Student: The target is a YwbE family protein: MGPERQATTRSAIKAGITVDVVQKQDQRSGTLTRGVVSAILTNSATHPHGIKVRLTDGRVGRVQAIINTGADAGQKS

The starting nanobody, numbered sequentially along its chain, is: QVQLVESGGGLVQAGGSLRLSCTASGRTSSIYRVAWFRQAPGKEREFLATVFWASGRTYYMDSVKGRFTISRDKGKNTVYLQMDSLKPEDTAVYYCTADTSGSLTWIYWGQGTQVTVSS

Modelled complex:
Amino acid sequence: MGPERQATTRSAIKAGITVDVVQKQDQRSGTLTRGVVSAILTNSATHPHGIKVRLTDGRVGRVQAIINTGADAGQKS
Amino acid sequence: QVQLVESGGGLVQAGGSLRLSCTASGRTSSIYRVAWFRQAPGKEREFLATVFWASGRTYYMDSVKGRFTISRDKGKNTVYLQMDSLKPEDTAVYYCTADTSGSLTWIYWGQGTQVTVSS
Repeated sequence: MGPERQATTRSAIKAGITVDVVQKQDQRSGTLTRGVVSAILTNSATHPHGIKVRLTDGRVGRVQAIINTGADAGQKS
Repeated sequence: QVQLVESGGGLVQAGGSLRLSCTASGRTSSIYRVAWFRQAPGKEREFLATVFWASGRTYYMDSVKGRFTISRDKGKNTVYLQMDSLKPEDTAVYYCTADTSGSLTWIYWGQGTQVTVSS
């Protein structure tokens, strides 16, 4: 199956939710960045590599998991 | 802590298939994701694919999408990499790695298993 519907579906993402994103510089490493969505940057309804968002701290990445809403939820450190 | 042990490497002809396993032990409840990397001699370590431990959701680098499949069996604390349509360019040491939700980057590593694809 392709990517999970939530991380790749624009309508599942809104400002104020917590997500794990992969930033462009981290694509080869797989490192994730956790933050709160401030803006959705993908215009299409879906994107196979994840919906692009801007976080409240200014960093940009593609959503890989939505936190605290399902099976992909991680724990705070 | 988490310990990871890879197995299943070996010599295979081009076009063949191989299935790698990575068995986790220790504090496995802390695992957020498991991934496979590989490293050929003289090259940088290359991220290939990852699976989220809880959900089983996967994603793949374009270089292996369609040929490699990552999966996990939580009951056996094991992650697999099924490698199909192997090419000599896939020759490398393959590493299993894991992160936690507190790290979000790879902090536990196995020792690696050699895969050699002959033409």

Tutor: The structures here are computed, and every verdict on binding comes from those predictions rather than from measurement.

Student: The first trial is Ala54Ser in the binder's CDR2, where alanine has no steady target contact. Does it give better predicted affinity than the start?

Tutor: Yes, better predicted affinity, making this the running best. Ser54 makes no steady contact either, but nearby binder residues gain packing: Phe52 on target Leu32, Ser55 on Pro3 and Arg57 on Ala7. The serine may help indirectly by settling the loop.

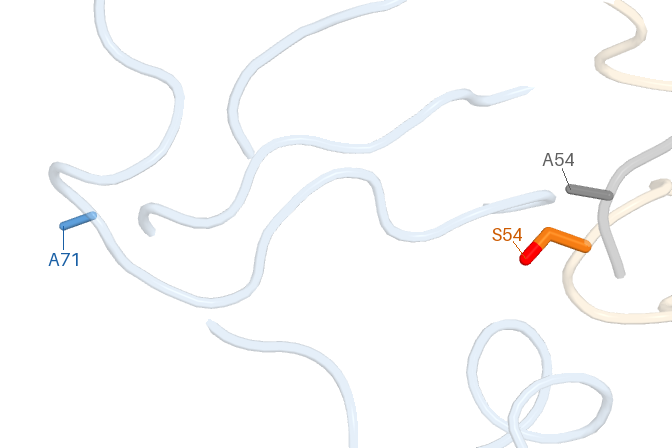
Ala54Ser near target Ala71, with the old side chain gray, the new one orange and target residues blue, as in all close-ups. Each close-up shows one of several predicted models, with close polar atoms joined by dashes; the discussion ignores those that don't recur across predictions.

Student: Ser101 in CDR3 also lacks a steady contact. How does predicted affinity respond to Ser101Arg?

Tutor: It falls. Arg101 forms a backbone hydrogen bond with target Arg34 but brings two positive charges together, which may outweigh the bond. Binder Thr105 gains packing on Thr31, while Ser55 and Arg57 lose Pro3 and Ala7.

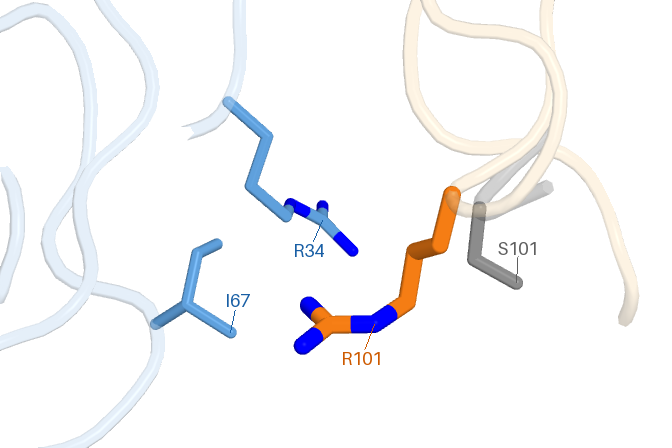
Ser101Arg with target Arg34 and Ile67.

Student: Thr105 in CDR3 only grazes target Thr31. I need a binder at least as good as the running best. Does Thr105Asn clear that bar?

Tutor: No, it is predicted to fall far short. Asn105 hydrogen-bonds to Thr31, so the contacts don't explain the drop. Perhaps threonine's branched shape supports the loop.

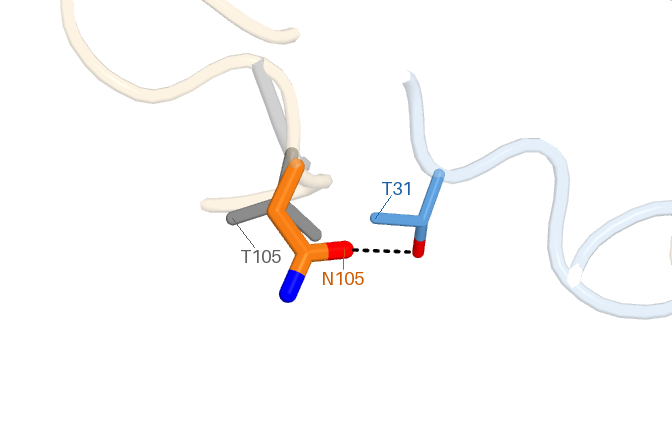
Thr105Asn with target Thr31.

Student: Does Ser103Thr, at a CDR3 position with no steady contact, improve predicted affinity?

Tutor: No, predicted affinity is far poorer. Thr103 makes no steady contact either, yet the binder shifts on the target and its Ser55 loses Pro3. The added methyl may disturb the loop's shape.

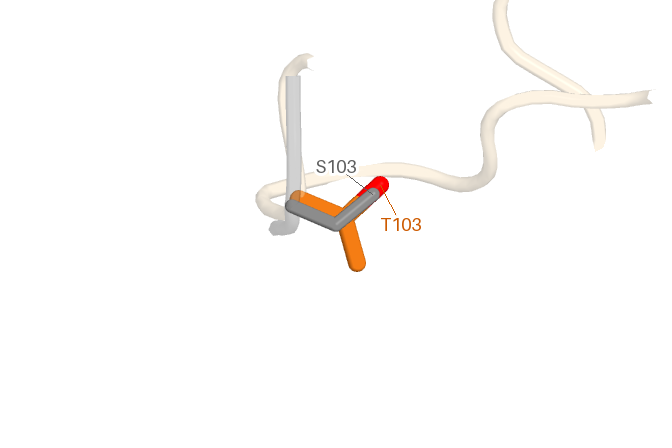
Ser103Thr, with no target residue close enough to draw.

Student: Tyr32 in CDR1 hydrogen-bonds to target Asp20 and packs against it. Describe the change in predicted affinity from Tyr32His.

Tutor: It falls steeply. His32 loses Asp20 and merely brushes Glu4, Leu32, Gln64 and Ala65. Binder Phe52 loses Leu32 and Ala65, and Ser55 loses Pro3, though Arg57 picks up Thr8. Histidine probably cannot match the reach of tyrosine's hydroxyl.

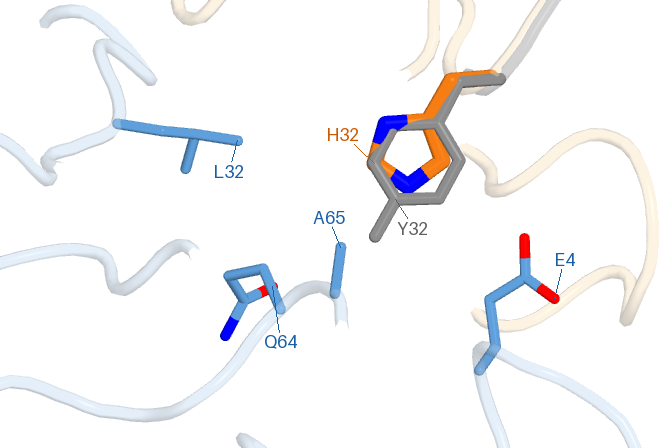
Tyr32His, with the old binder laid onto the new pose, beside target Glu4, Leu32, Gln64 and Ala65.

Student: Tyr59 in CDR2 lightly touches target Gln27, His49 and Gln64. Is Tyr59Leu at least as good as the running best?

Tutor: No, it falls short in the prediction. Leu59 packs on Gln64, but binder Arg57 loses Ala7. That exchange may be a poor one, though the cause is unclear.

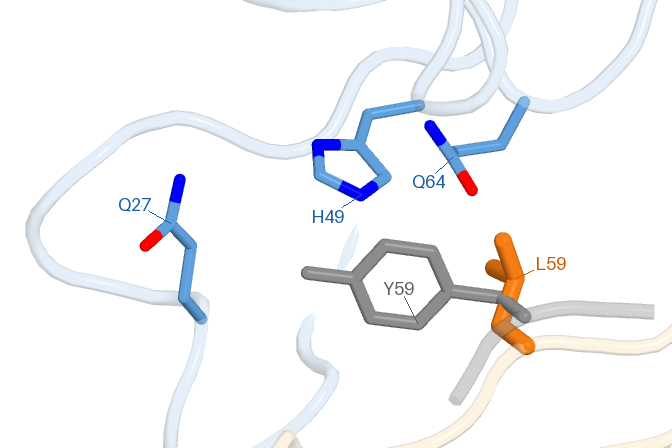
Tyr59Leu with target Gln27, His49 and Gln64.

Student: Ser55 in CDR2 rests against target Pro3. Does Ser55Leu give better predicted affinity than the running best?

Tutor: Yes, predicted affinity is better, and Leu55 joins Ser54 in the running best. It packs on both Pro3 and Glu4, and binder Thr105 gains packing on Thr31. Leucine plausibly covers more of the proline ring and glutamate's carbon stem at this helix.

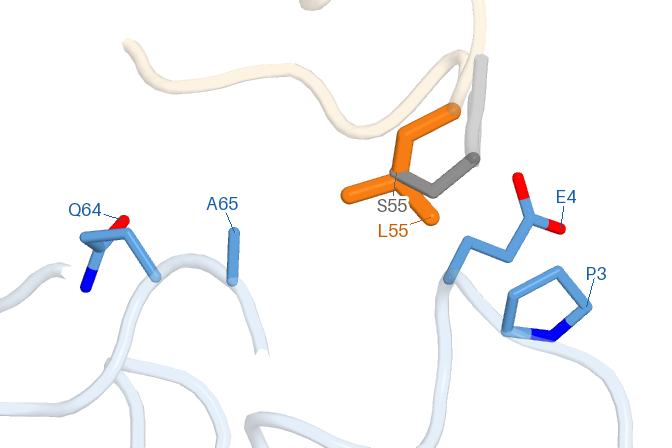
Ser55Leu with target Pro3, Glu4, Gln64 and Ala65.

Student: Binder Ser101 now just brushes target Arg34. What does Ser101Gln do to predicted affinity?

Tutor: It holds steady, so serine stays. Gln101 hydrogen-bonds to Arg34 without adding a charge, but an exposed bond may gain little over bonding to water.

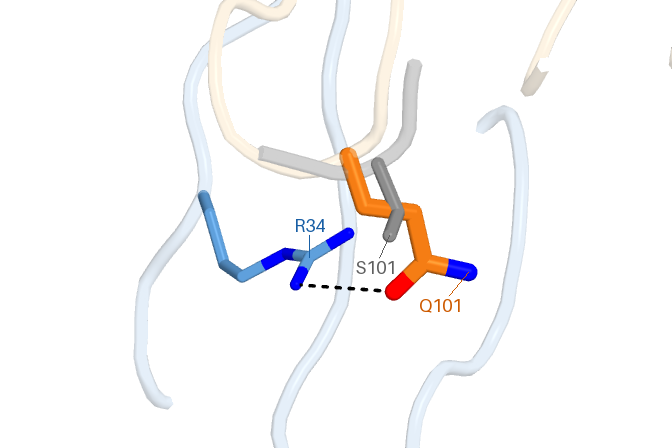
Ser101Gln with target Arg34.

Student: Arg57 in CDR2 packs on target Glu4 and Gln64 and hydrogen-bonds to the latter. Does Arg57Trp at least match the running best?

Tutor: No, it is predicted to fall well short. Trp57 packs on Gln6, Gln64 and Ala65, but the hydrogen bond is gone, and both it and binder Leu55 lose Glu4. A flexible, positive side chain probably suits that acidic neighbor better than a rigid ring.

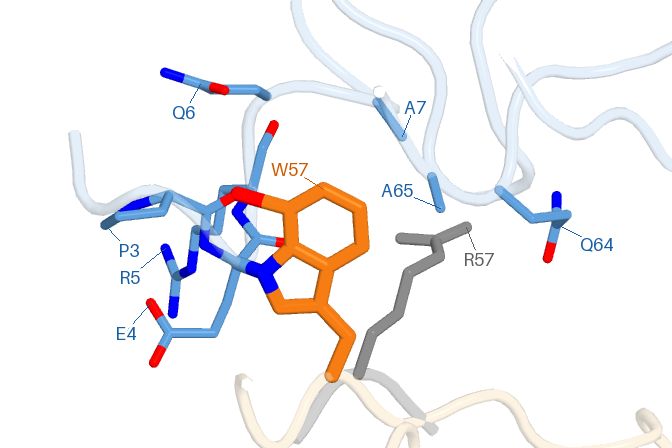
Arg57Trp with target Pro3 through Ala7, Gln64 and Ala65.

Student: Does Arg57Tyr, replacing those same Glu4 and Gln64 contacts, improve predicted affinity?

Tutor: No, predicted affinity is poorer. Tyr57 lies against target Pro3, Glu4 and Arg5, while binder Leu55 loses Pro3 and Glu4. The ring seems to take leucine's place, and arginine's charge is missing again.

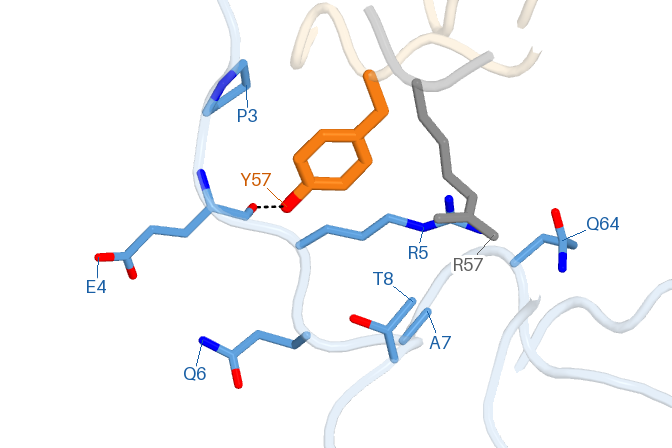
Arg57Tyr with target Pro3 through Thr8 and Gln64.

Student: Binder Leu55 covers target Pro3 and Glu4. Describe the effect of Leu55Gly on predicted affinity.

Tutor: It falls. Gly55 makes a backbone hydrogen bond to Glu4, and binder Phe52 gains packing there, while Arg57 stops packing on Gln64. These gains apparently cannot replace leucine's nonpolar cover.

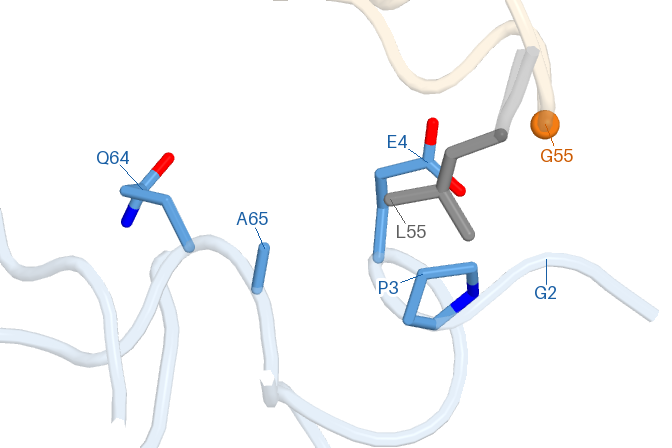
Leu55Gly with target Gly2, Pro3, Glu4, Gln64 and Ala65.

Student: Arg33 in CDR1 hydrogen-bonds to the backbone of target Gly30 and packs on Leu32. Does Arg33Gly hold its own against the running best?

Tutor: No, it is predicted to be far weaker, and the binder has no reliable placement, so its contacts are unknown. Arginine likely anchors this target loop with both its polar tip and its long stem, and glycine has neither.

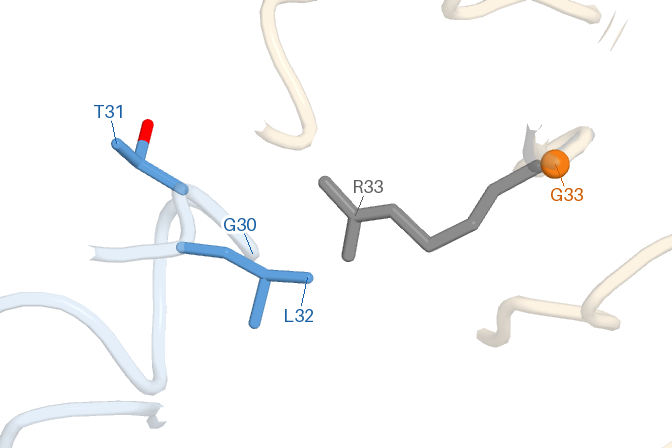
Arg33Gly, laid onto the earlier design's pose, with target Gly30, Thr31 and Leu32.

Student: Back at binder Ser101, with its faint touch on target Arg34, does Ser101Lys give better predicted affinity?

Tutor: No, about equal predicted affinity, and serine stays. Lys101 also only skims Arg34. Its charge may stay farther away than arginine's did, so positive charge here is not always costly.

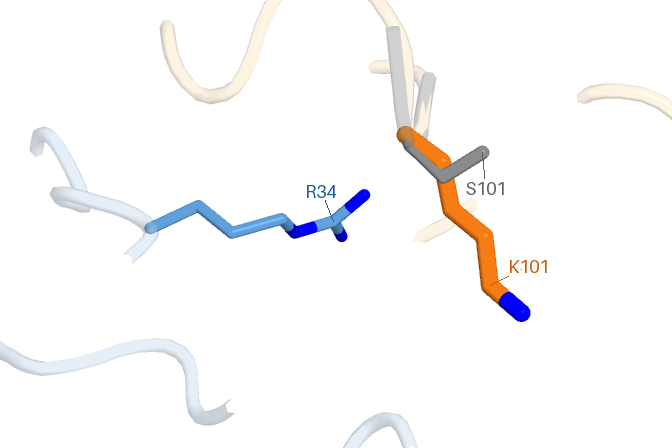
Ser101Lys with target Arg34.

Student: What happens to predicted affinity with Tyr32Ile, at the binder residue that bonds to and packs on target Asp20?

Tutor: It falls sharply, and the modelled arrangement is too uncertain to read contacts from. Isoleucine has no hydroxyl to offer aspartate. Together with histidine, it suggests that this spot needs tyrosine's length and hydrogen bond.

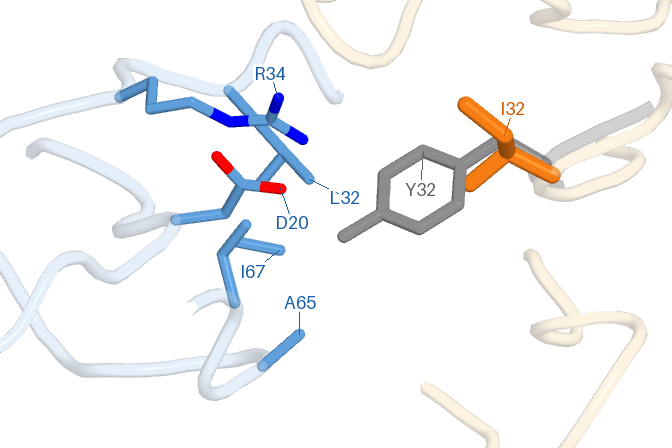
Tyr32Ile, laid onto the earlier design's pose, with target Asp20, Leu32, Arg34, Ala65 and Ile67.

Student: Gly56 in CDR2 has no steady target contact. Does Gly56Lys clear the bar set by the running best?

Tutor: Yes, it is predicted to match it, though glycine is kept. Lys56 only grazes target Glu4, and opposite charges probably add little when so loosely paired.

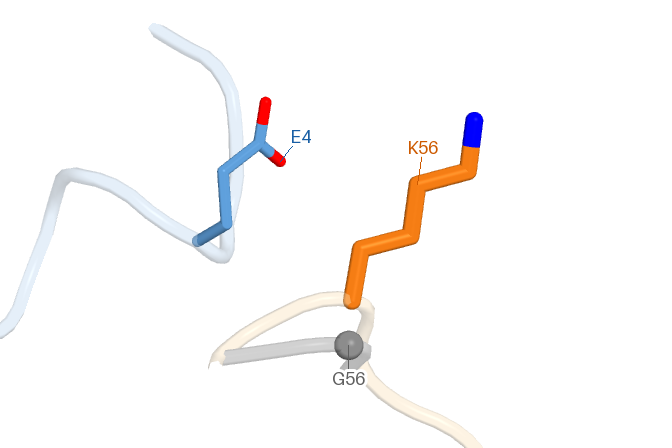
Gly56Lys with target Glu4.

Student: Binder Tyr59 now makes only light contact with target Gln64. Does Tyr59Ile improve predicted affinity?

Tutor: Yes, predicted affinity is better, and Ile59 enters the running best. It packs on Gln64, while binder Arg57 stops doing so. Leucine also reached Gln64 and fared worse, so that contact alone is no explanation. Isoleucine's branching may fit better, but leucine was tried before Leu55 was present, which clouds the comparison.

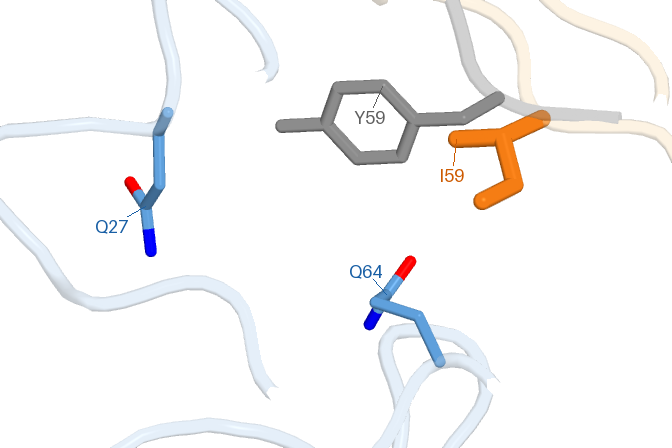
Tyr59Ile with target Gln27 and Gln64.

Student: With Ile59 in place, binder Arg57 packs only on target Glu4. How does Arg57Trp affect predicted affinity now?

Tutor: It falls steeply again. Trp57 settles on Pro3, Glu4 and Arg5, while binder Leu55 loses Pro3 and Glu4, and Trp106 loses its packing on Gly30. Every aromatic replacement here costs Leu55 some contact, which suggests crowding.

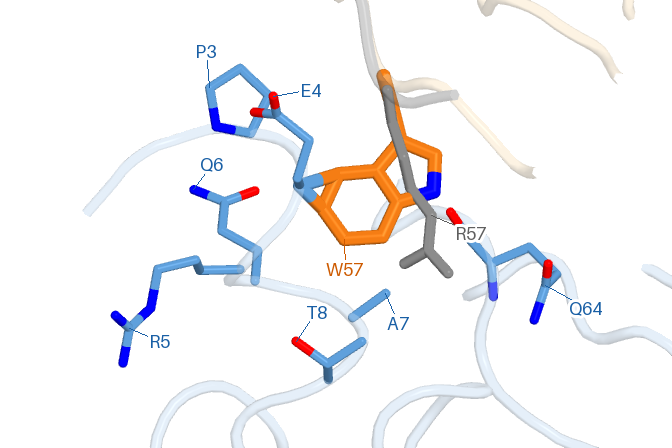
Arg57Trp with target Pro3 through Thr8 and Gln64.

Student: Binder Thr105 now hydrogen-bonds to target Thr31 and packs against it. Is Thr105Glu at least as good as the running best?

Tutor: No, it falls far short in the prediction. Glu105 has no steady contact, and binder Leu104 loses its backbone-to-backbone hydrogen bond with target Leu32. Leu104 gains packing on Asp20, Arg57 bonds to Gln64 and Ser101 makes a backbone bond with Arg34, evidently without compensating. As with asparagine, losing threonine's compact, branched shape may be the problem.

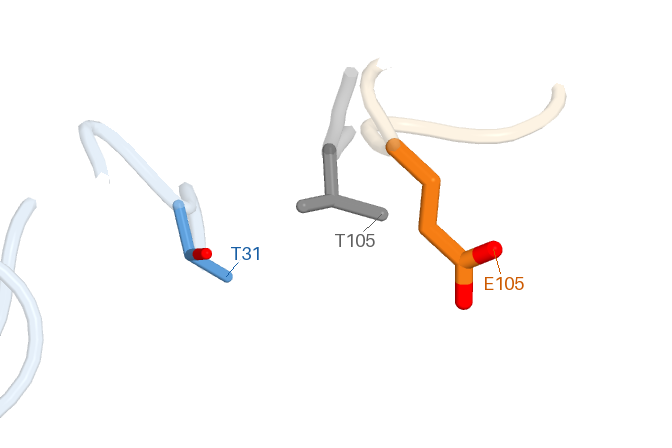
Thr105Glu with target Thr31.

Student: Which design is best overall?

Tutor: Ala54Ser + Ser55Leu + Tyr59Ile, with a confidently modelled interface and far better predicted affinity than the start. Its sequence is: QVQLVESGGGLVQAGGSLRLSCTASGRTSSIYRVAWFRQAPGKEREFLATVFWSLGRTIYMDSVKGRFTISRDKGKNTVYLQMDSLKPEDTAVYYCTADTSGSLTWIYWGQGTQVTVSS

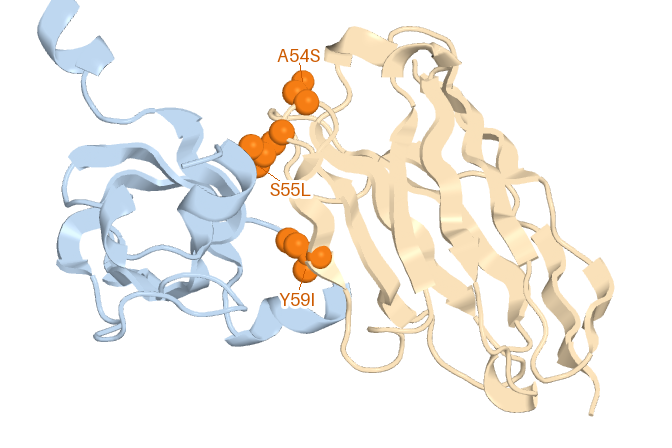
The final complex, with the target pale blue, the binder pale orange and side chains that differ from the start as orange spheres.

Student: What does this target want from a binder?

Tutor: The predictions favor keeping the binder's Tyr32 for its hydrogen bond to target Asp20, Arg33 for Gly30 and Leu32, and compact Thr105 for Thr31. Binder Leu104 pairs with the backbone of Leu32, Trp106 bonds to the backbone of Ser29, Phe47 lies against Arg28 through Gly30, and Phe52 covers Leu32, Gln64 and Ala65. Those four were never varied, so their importance is inferred from contacts alone.

In CDR2, the predictions favor serine at 54, nonpolar leucine at 55 over target Pro3 and Glu4, flexible arginine at 57 beside Glu4, and isoleucine at 59 against Gln64. They disfavor aromatic rings at 57, glycine at 33 or 55, arginine at 101 next to target Arg34, and even the small step from serine to threonine at 103. An extra hydrogen bond or a nearby opposite charge is not enough by itself to raise predicted affinity.